# Shaping a nanobody to the strands of an orphan protein

The target is an orphan protein from a Gammaproteobacteria bacterium, possibly just one domain of it. Its binding site lies mostly on strands that mix hydrophobic, aromatic and charged side chains. The binder is a 117-residue nanobody.

Target sequence: MMSTLMIGLIPGELAAHQKKEAITRIIFNQRTSNIEIIHRFAIHDAEHASKKLFGTSFDILGNTFSQKHFADYVAKNFSLKNLSGDPLTISEVGFEIAGQYLWIYQETPLQADIKGFIIKNNALRDIWSDQVNLVNIERNKTVRSLIFKSSLDEQQLTF

Starting nanobody: QVQLQESGGGLVQAGGSLRLSCAASGSSGSFYAMGWYRQAPGKQRELVAVIKGQRIDYADSVKGRFTISRDNAKNTVYLQMDSLRPEDTAVYYCNAEIRENPGEDYWGQGTQVTVSS

Predicted complex (target, then binder):
Amino acid sequence: MMSTLMIGLIPGELAAHQKKEAITRIIFNQRTSNIEIIHRFAIHDAEHASKKLFGTSFDILGNTFSQKHFADYVAKNFSLKNLSGDPLTISEVGFEIAGQYLWIYQETPLQADIKGFIIKNNALRDIWSDQVNLVNIERNKTVRSLIFKSSLDEQQLTF
Amino acid sequence: QVQLQESGGGLVQAGGSLRLSCAASGSSGSFYAMGWYRQAPGKQRELVAVIKGQRIDYADSVKGRFTISRDNAKNTVYLQMDSLRPEDTAVYYCNAEIRENPGEDYWGQGTQVTVSS
């Protein structure tokens, strides 16, 4: 008697559970005179990465210390420079758990006449070869996107 | 739609105190930043205080006199204003940003604070 096992295909979208992906938004806020930087990581990915990088006692959902440590790691792997190559000074704003995500907040003062960025965004790409970091730059009601994957360490965007 | 409702304004003598409240409601996500701005007649609207993540920022003119706080369970931000001066007279506006739409500002209708000599 032959048993036929039907393996159902997971419906169409490859993004959330089959990819390692993080999103960073860079927003020009004229009211505050700041460039706001908002990083979003899936809690599941942040947890696995923290245990691999920092030790098995790390617990992203369980304590603020683990969240802060991961946020500091993200900050170390992110940089902005102007097109002349001068680094922008980025300040920590905070972090929080909301929904299924760890949110990490930074900012830098809005500079007159900034014409673009040189961006590094390498968090989790140091441990996972298939990690993809999407950066969305939101300025003057437009969105420009950069994708950090494979061996790309820095990318340039001109406005 | 995000809506902001201010309360607590009024007339007070110099040296007195007021507490402003701003309750936020709507179907939007959590608030990234909540704070207070003020505008005196003939002047530009200026920041008074903001909570953004773990960071609290105050205008220099109110440091030590005003205290901002937030109740996340109620989506409400408060401004405790002590040692009030006539120059604090203004319309006070609540402001919020949400994480899902950063750079988009939501504003209350404003509440008048008047400090008499």

Nanobody numbering is sequential along the chain. Every structure here is a prediction, and every outcome is inferred from those structures without any measurement. Each variant makes one change to the running best and is compared with it.

## CDR3 and its surroundings

Problem: What does E100->W do in the binder's CDR3?

Solution: It underperforms in silico. Both residues hydrogen-bond to target R25 through their backbone, so the large ring adds no contact.

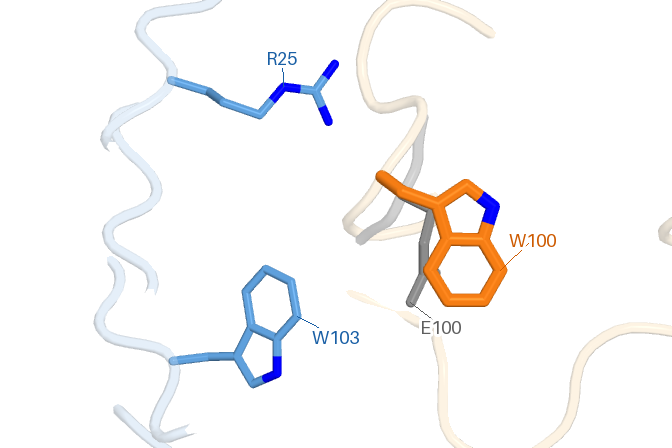
E100->W near target R25 and W103, with the old side chain gray, the new one orange and target residues blue. Only one of the repeated predictions is pictured each time, with dashes for its possible hydrogen bonds; the description keeps to bonds found in a majority of the models.

Problem: How does the binder fare with P102->R?

Solution: The change is predicted to be damaging. Proline packs against target R25, I27 and I38, whereas arginine lies against V143 in a shifted pose. Binder Q54 also loses its backbone hydrogen bond to target V93. A long cation seems ill suited to a patch of isoleucines and another arginine.

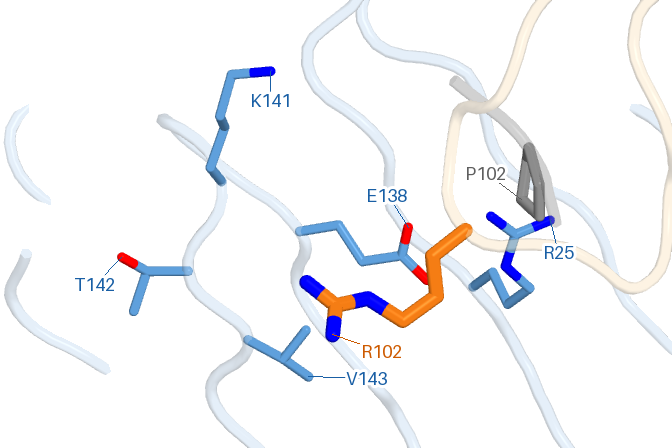
P102->R with target R25, E138 and K141 to V143, the old binder laid onto the new pose.

Problem: What follows from reversing a binder charge with E97->R?

Solution: The variant outperforms in silico and becomes the running best. Glutamate hydrogen-bonds to target N29 and forms a salt bridge with R31, but sits near the acidic E36. Arginine instead bridges to E36 and sits near the basic R31. Pairing with E36 may matter more because binder D105 already offers R31 a counter-charge.

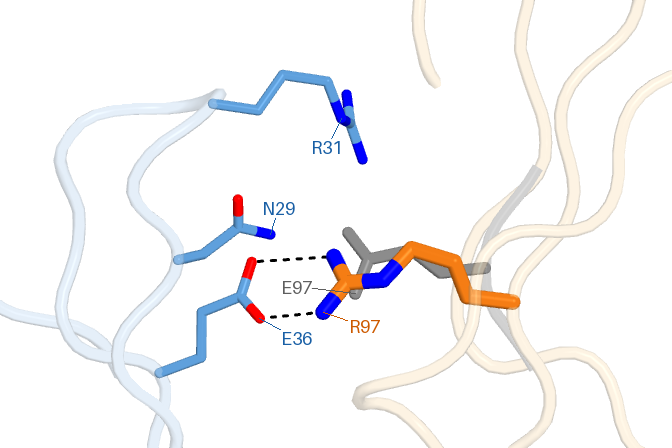
E97->R with target N29, R31 and E36.

Problem: Can leucine stand in for the binder's proline, as P102->L?

Solution: This variant underperforms in silico. Leucine touches the same target residues, R25, I27 and I38, but a salt bridge from binder K52 to target E36 disappears, as does packing of binder R99 on target E96. Proline's rigid ring may help hold the loop in shape.

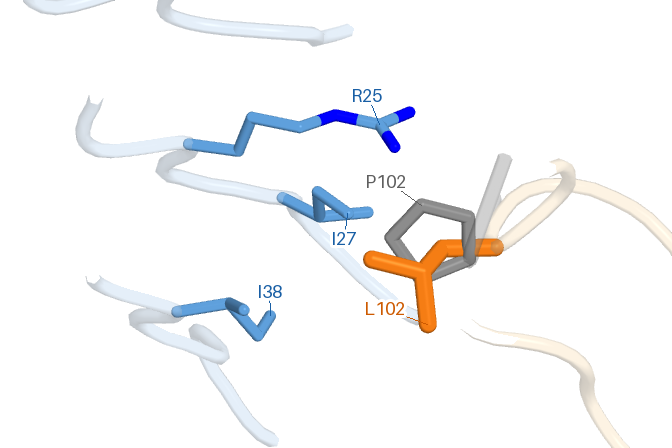
P102->L with target R25, I27 and I38.

Problem: What happens with N95->D at the base of CDR3?

Solution: It is predicted to be severely damaging. Either residue only grazes target R31, so the new charge gains no salt bridge, and binder K52 loses its bridge to target E36. The contacts do not explain so large a drop.

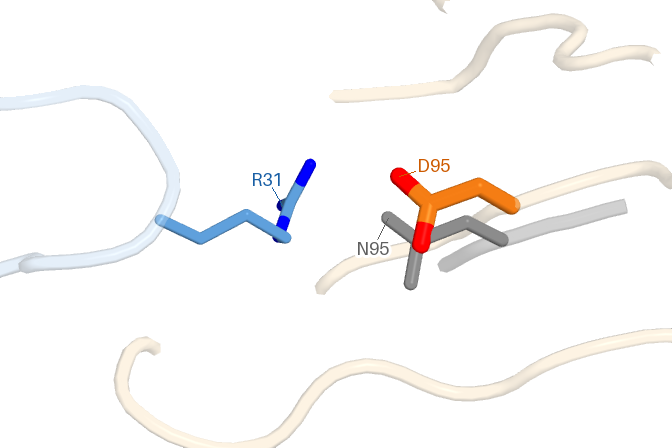
N95->D with target R31.

## CDR2 against the strands

Problem: What comes of adding a side chain with G53->V?

Solution: The change is predicted to be advantageous and joins R97 in the running best. Glycine hardly reaches target V93 and Y105, while valine packs against both and against G94. Because target G94 has no side chain, it probably leaves room for a small hydrophobic group. This apparently outweighs losses elsewhere, including binder Y32's contact with target I38.

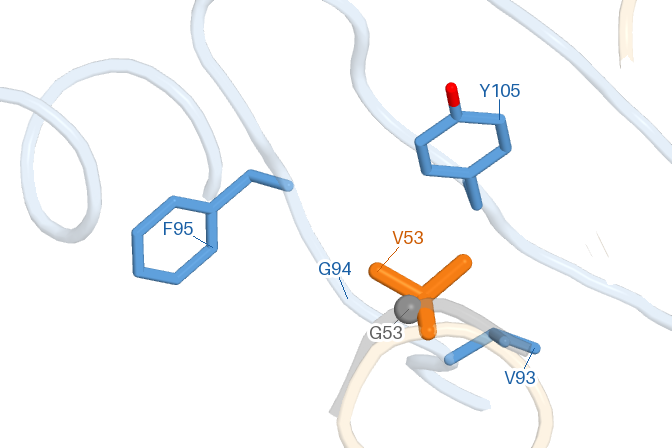
G53->V with target V93, G94, F95 and Y105.

## The loops around target W103 and Y105

Problem: How does the shorter side chain of R99->N fare in CDR3?

Solution: It outperforms in silico, so the running best now carries V53, R97 and N99. Asparagine gives up arginine's salt bridge to target E96 and backbone hydrogen bond to R25. It keeps the packing on W103 and Y105 and the hydrogen bond to Y105. Binder E100 now also rests on target W103, suggesting that the smaller residue lets the loop settle against the rings.

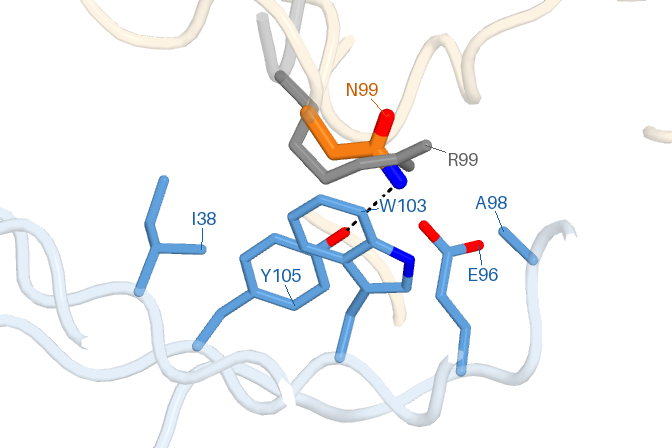
R99->N with target I38, E96, A98, W103 and Y105.

Problem: What does P102->L do in this altered loop?

Solution: Here the variant underperforms badly in silico. Leucine retains target I27 and I38 but loses proline's contact with R25. Hydrophobicity alone does not seem to replace proline's shape.

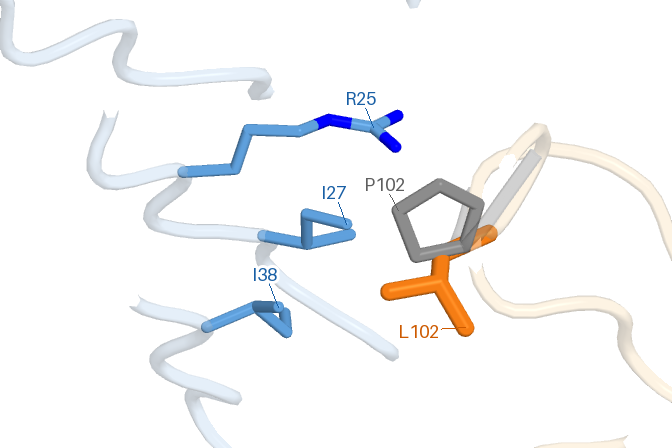
P102->L with target R25, I27 and I38.

Problem: What is the effect of a branched hydrophobic residue, N99->I?

Solution: The change is predicted to be highly damaging. Isoleucine leaves target W103 and Y105, packing on I38 and making a backbone hydrogen bond to R25 in a shifted pose. Binder S30 loses its hydrogen bond to target E96, and binder E100 comes off W103. Asparagine's compact amide probably helps position these neighbors.

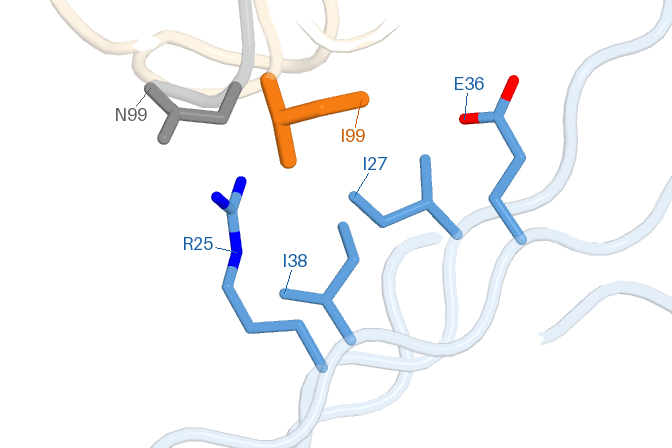
N99->I with target R25, I27, E36 and I38, the old binder laid onto the new pose.

Problem: How does the binder respond to Y32->D in CDR1?

Solution: It underperforms by a wide margin in silico. Tyrosine packs against target Y105, but with aspartate the complex cannot be modelled reliably, so its contacts are unknown. Removing a ring and placing an acid near target E36 and E96 could both contribute.

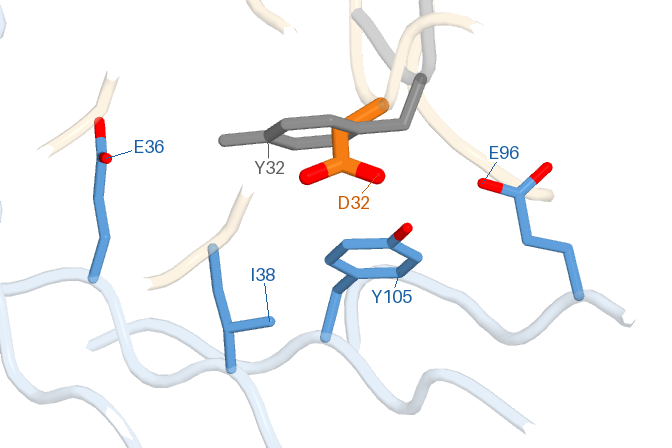
Y32->D with target E36, I38, E96 and Y105, the variant laid onto the earlier design's pose.

Problem: What does an aromatic ring bring in N99->Y?

Solution: The change is predicted to be damaging. Tyrosine packs on target I38, E96, A98 and W103 and hydrogen-bonds to E96, yet loses Y105. As with isoleucine, binder S30 lets go of target E96, and binder E100 of W103. Broader contact apparently cannot make up for that arrangement.

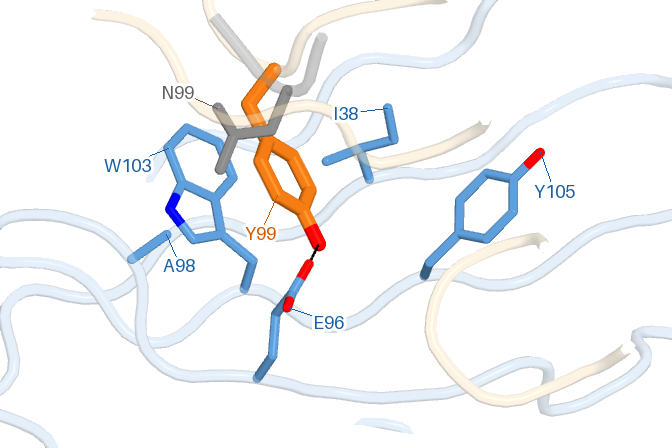
N99->Y with target I38, E96, A98, W103 and Y105.

Problem: And a ring in CDR2, with V53->Y?

Solution: This variant underperforms in silico. Valine, by now packed on target G94, F95 and Y105, gives way to a tyrosine that keeps G94 and F95 but trades Y105 for V93. Tyrosine hydrogen-bonds to the F95 backbone while binder Q54 loses that same bond. It may simply be displacing its neighbor.

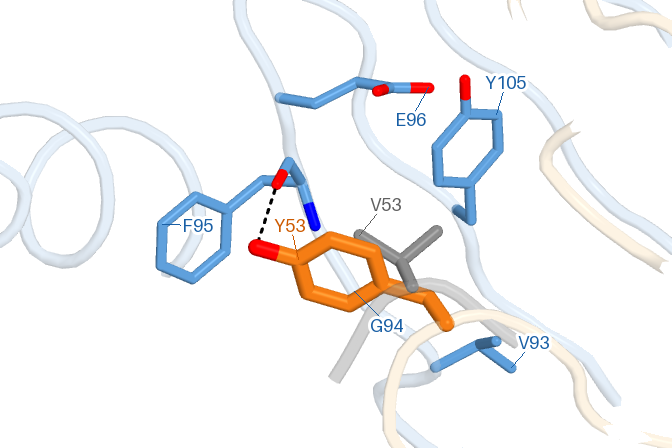
V53->Y with target V93 to E96 and Y105.

Problem: Does lengthening a CDR3 amide, N101->Q, matter?

Solution: It is predicted to be tolerated, with about the same outcome, and the running best keeps N101. Asparagine only brushes target R25, and glutamine makes no lasting contact, so little seems to be at stake.

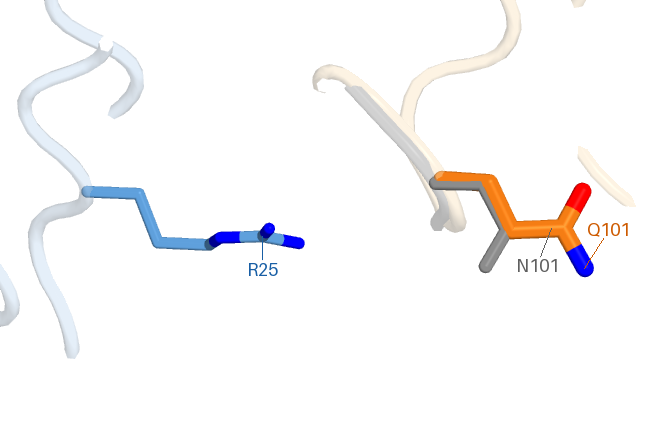
N101->Q with target R25.

Problem: How does a flexible hydrophobic residue do, in N99->M?

Solution: The variant underperforms sharply in silico. Methionine packs on target Y105 but loses the hydrogen bond to it and the contact with W103. Binder S30 and E100 again lose their partners, and binder P102 leaves target R25. This too suggests that the position suits a small polar residue.

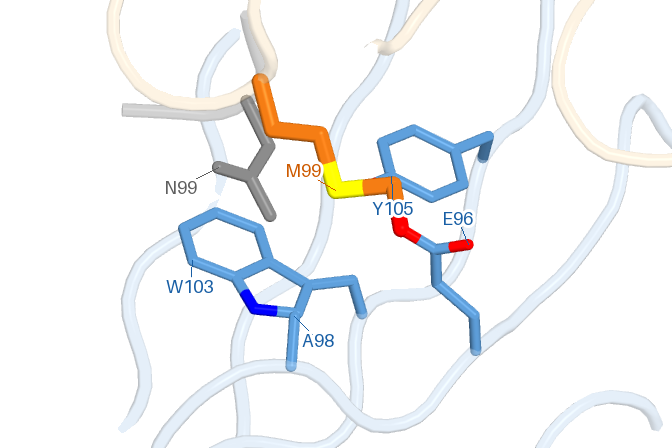
N99->M with target E96, A98, W103 and Y105.

## CDR2 near target V93 and E107

Problem: What results from removing a binder charge with K52->L?

Solution: The change is predicted to be severely damaging. Leucine preserves lysine's packing on target V93 but cannot form its salt bridge with E107, and binder R55 stops packing on E107. Lysine likely fits because it offers both a hydrocarbon stem and a charged tip.

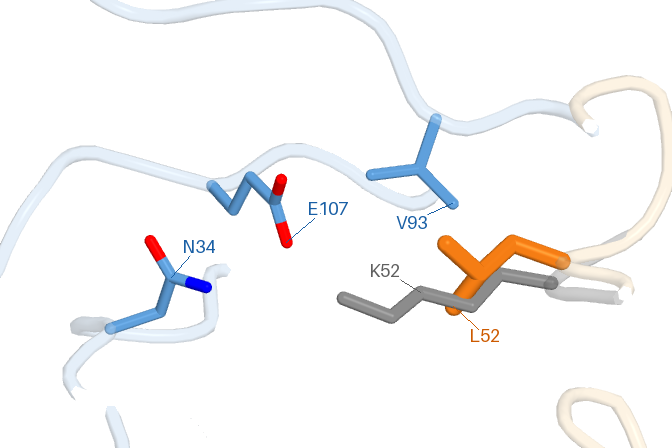
K52->L with target N34, V93 and E107.

## What the target asks of a binder

The best design combines G53->V, E97->R and R99->N. It far outperforms the start in silico, and its interface is predicted with confidence.

Final nanobody: QVQLQESGGGLVQAGGSLRLSCAASGSSGSFYAMGWYRQAPGKQRELVAVIKVQRIDYADSVKGRFTISRDNAKNTVYLQMDSLRPEDTAVYYCNARINENPGEDYWGQGTQVTVSS

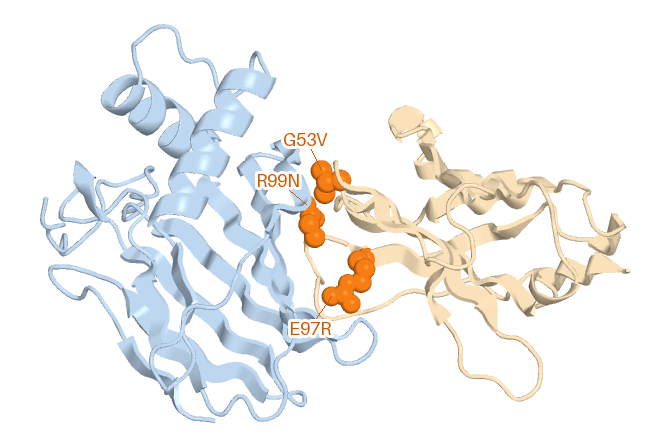
The whole final complex, with the target pale blue, the binder pale orange and side chains that differ from the start as orange spheres.

The predictions favor close packing around target Y105: an aromatic ring at binder 32, a small hydrophobic residue at 53, and a compact hydrogen-bonding amide at 99 that also touches target W103. They favor proline at binder 102, against target R25, I27 and I38.

They also favor positive charges facing the target's acids, with binder K52 and R55 at E107 and binder R97 at E36. Target R31 is held by binder Y37, D105 and W107, although these positions, like 55, are not varied here.

The predictions disfavor aspartate at binder 32 or 95, leucine at 52, tyrosine at 53, larger or hydrophobic residues at 99, tryptophan at 100, and leucine or arginine at 102.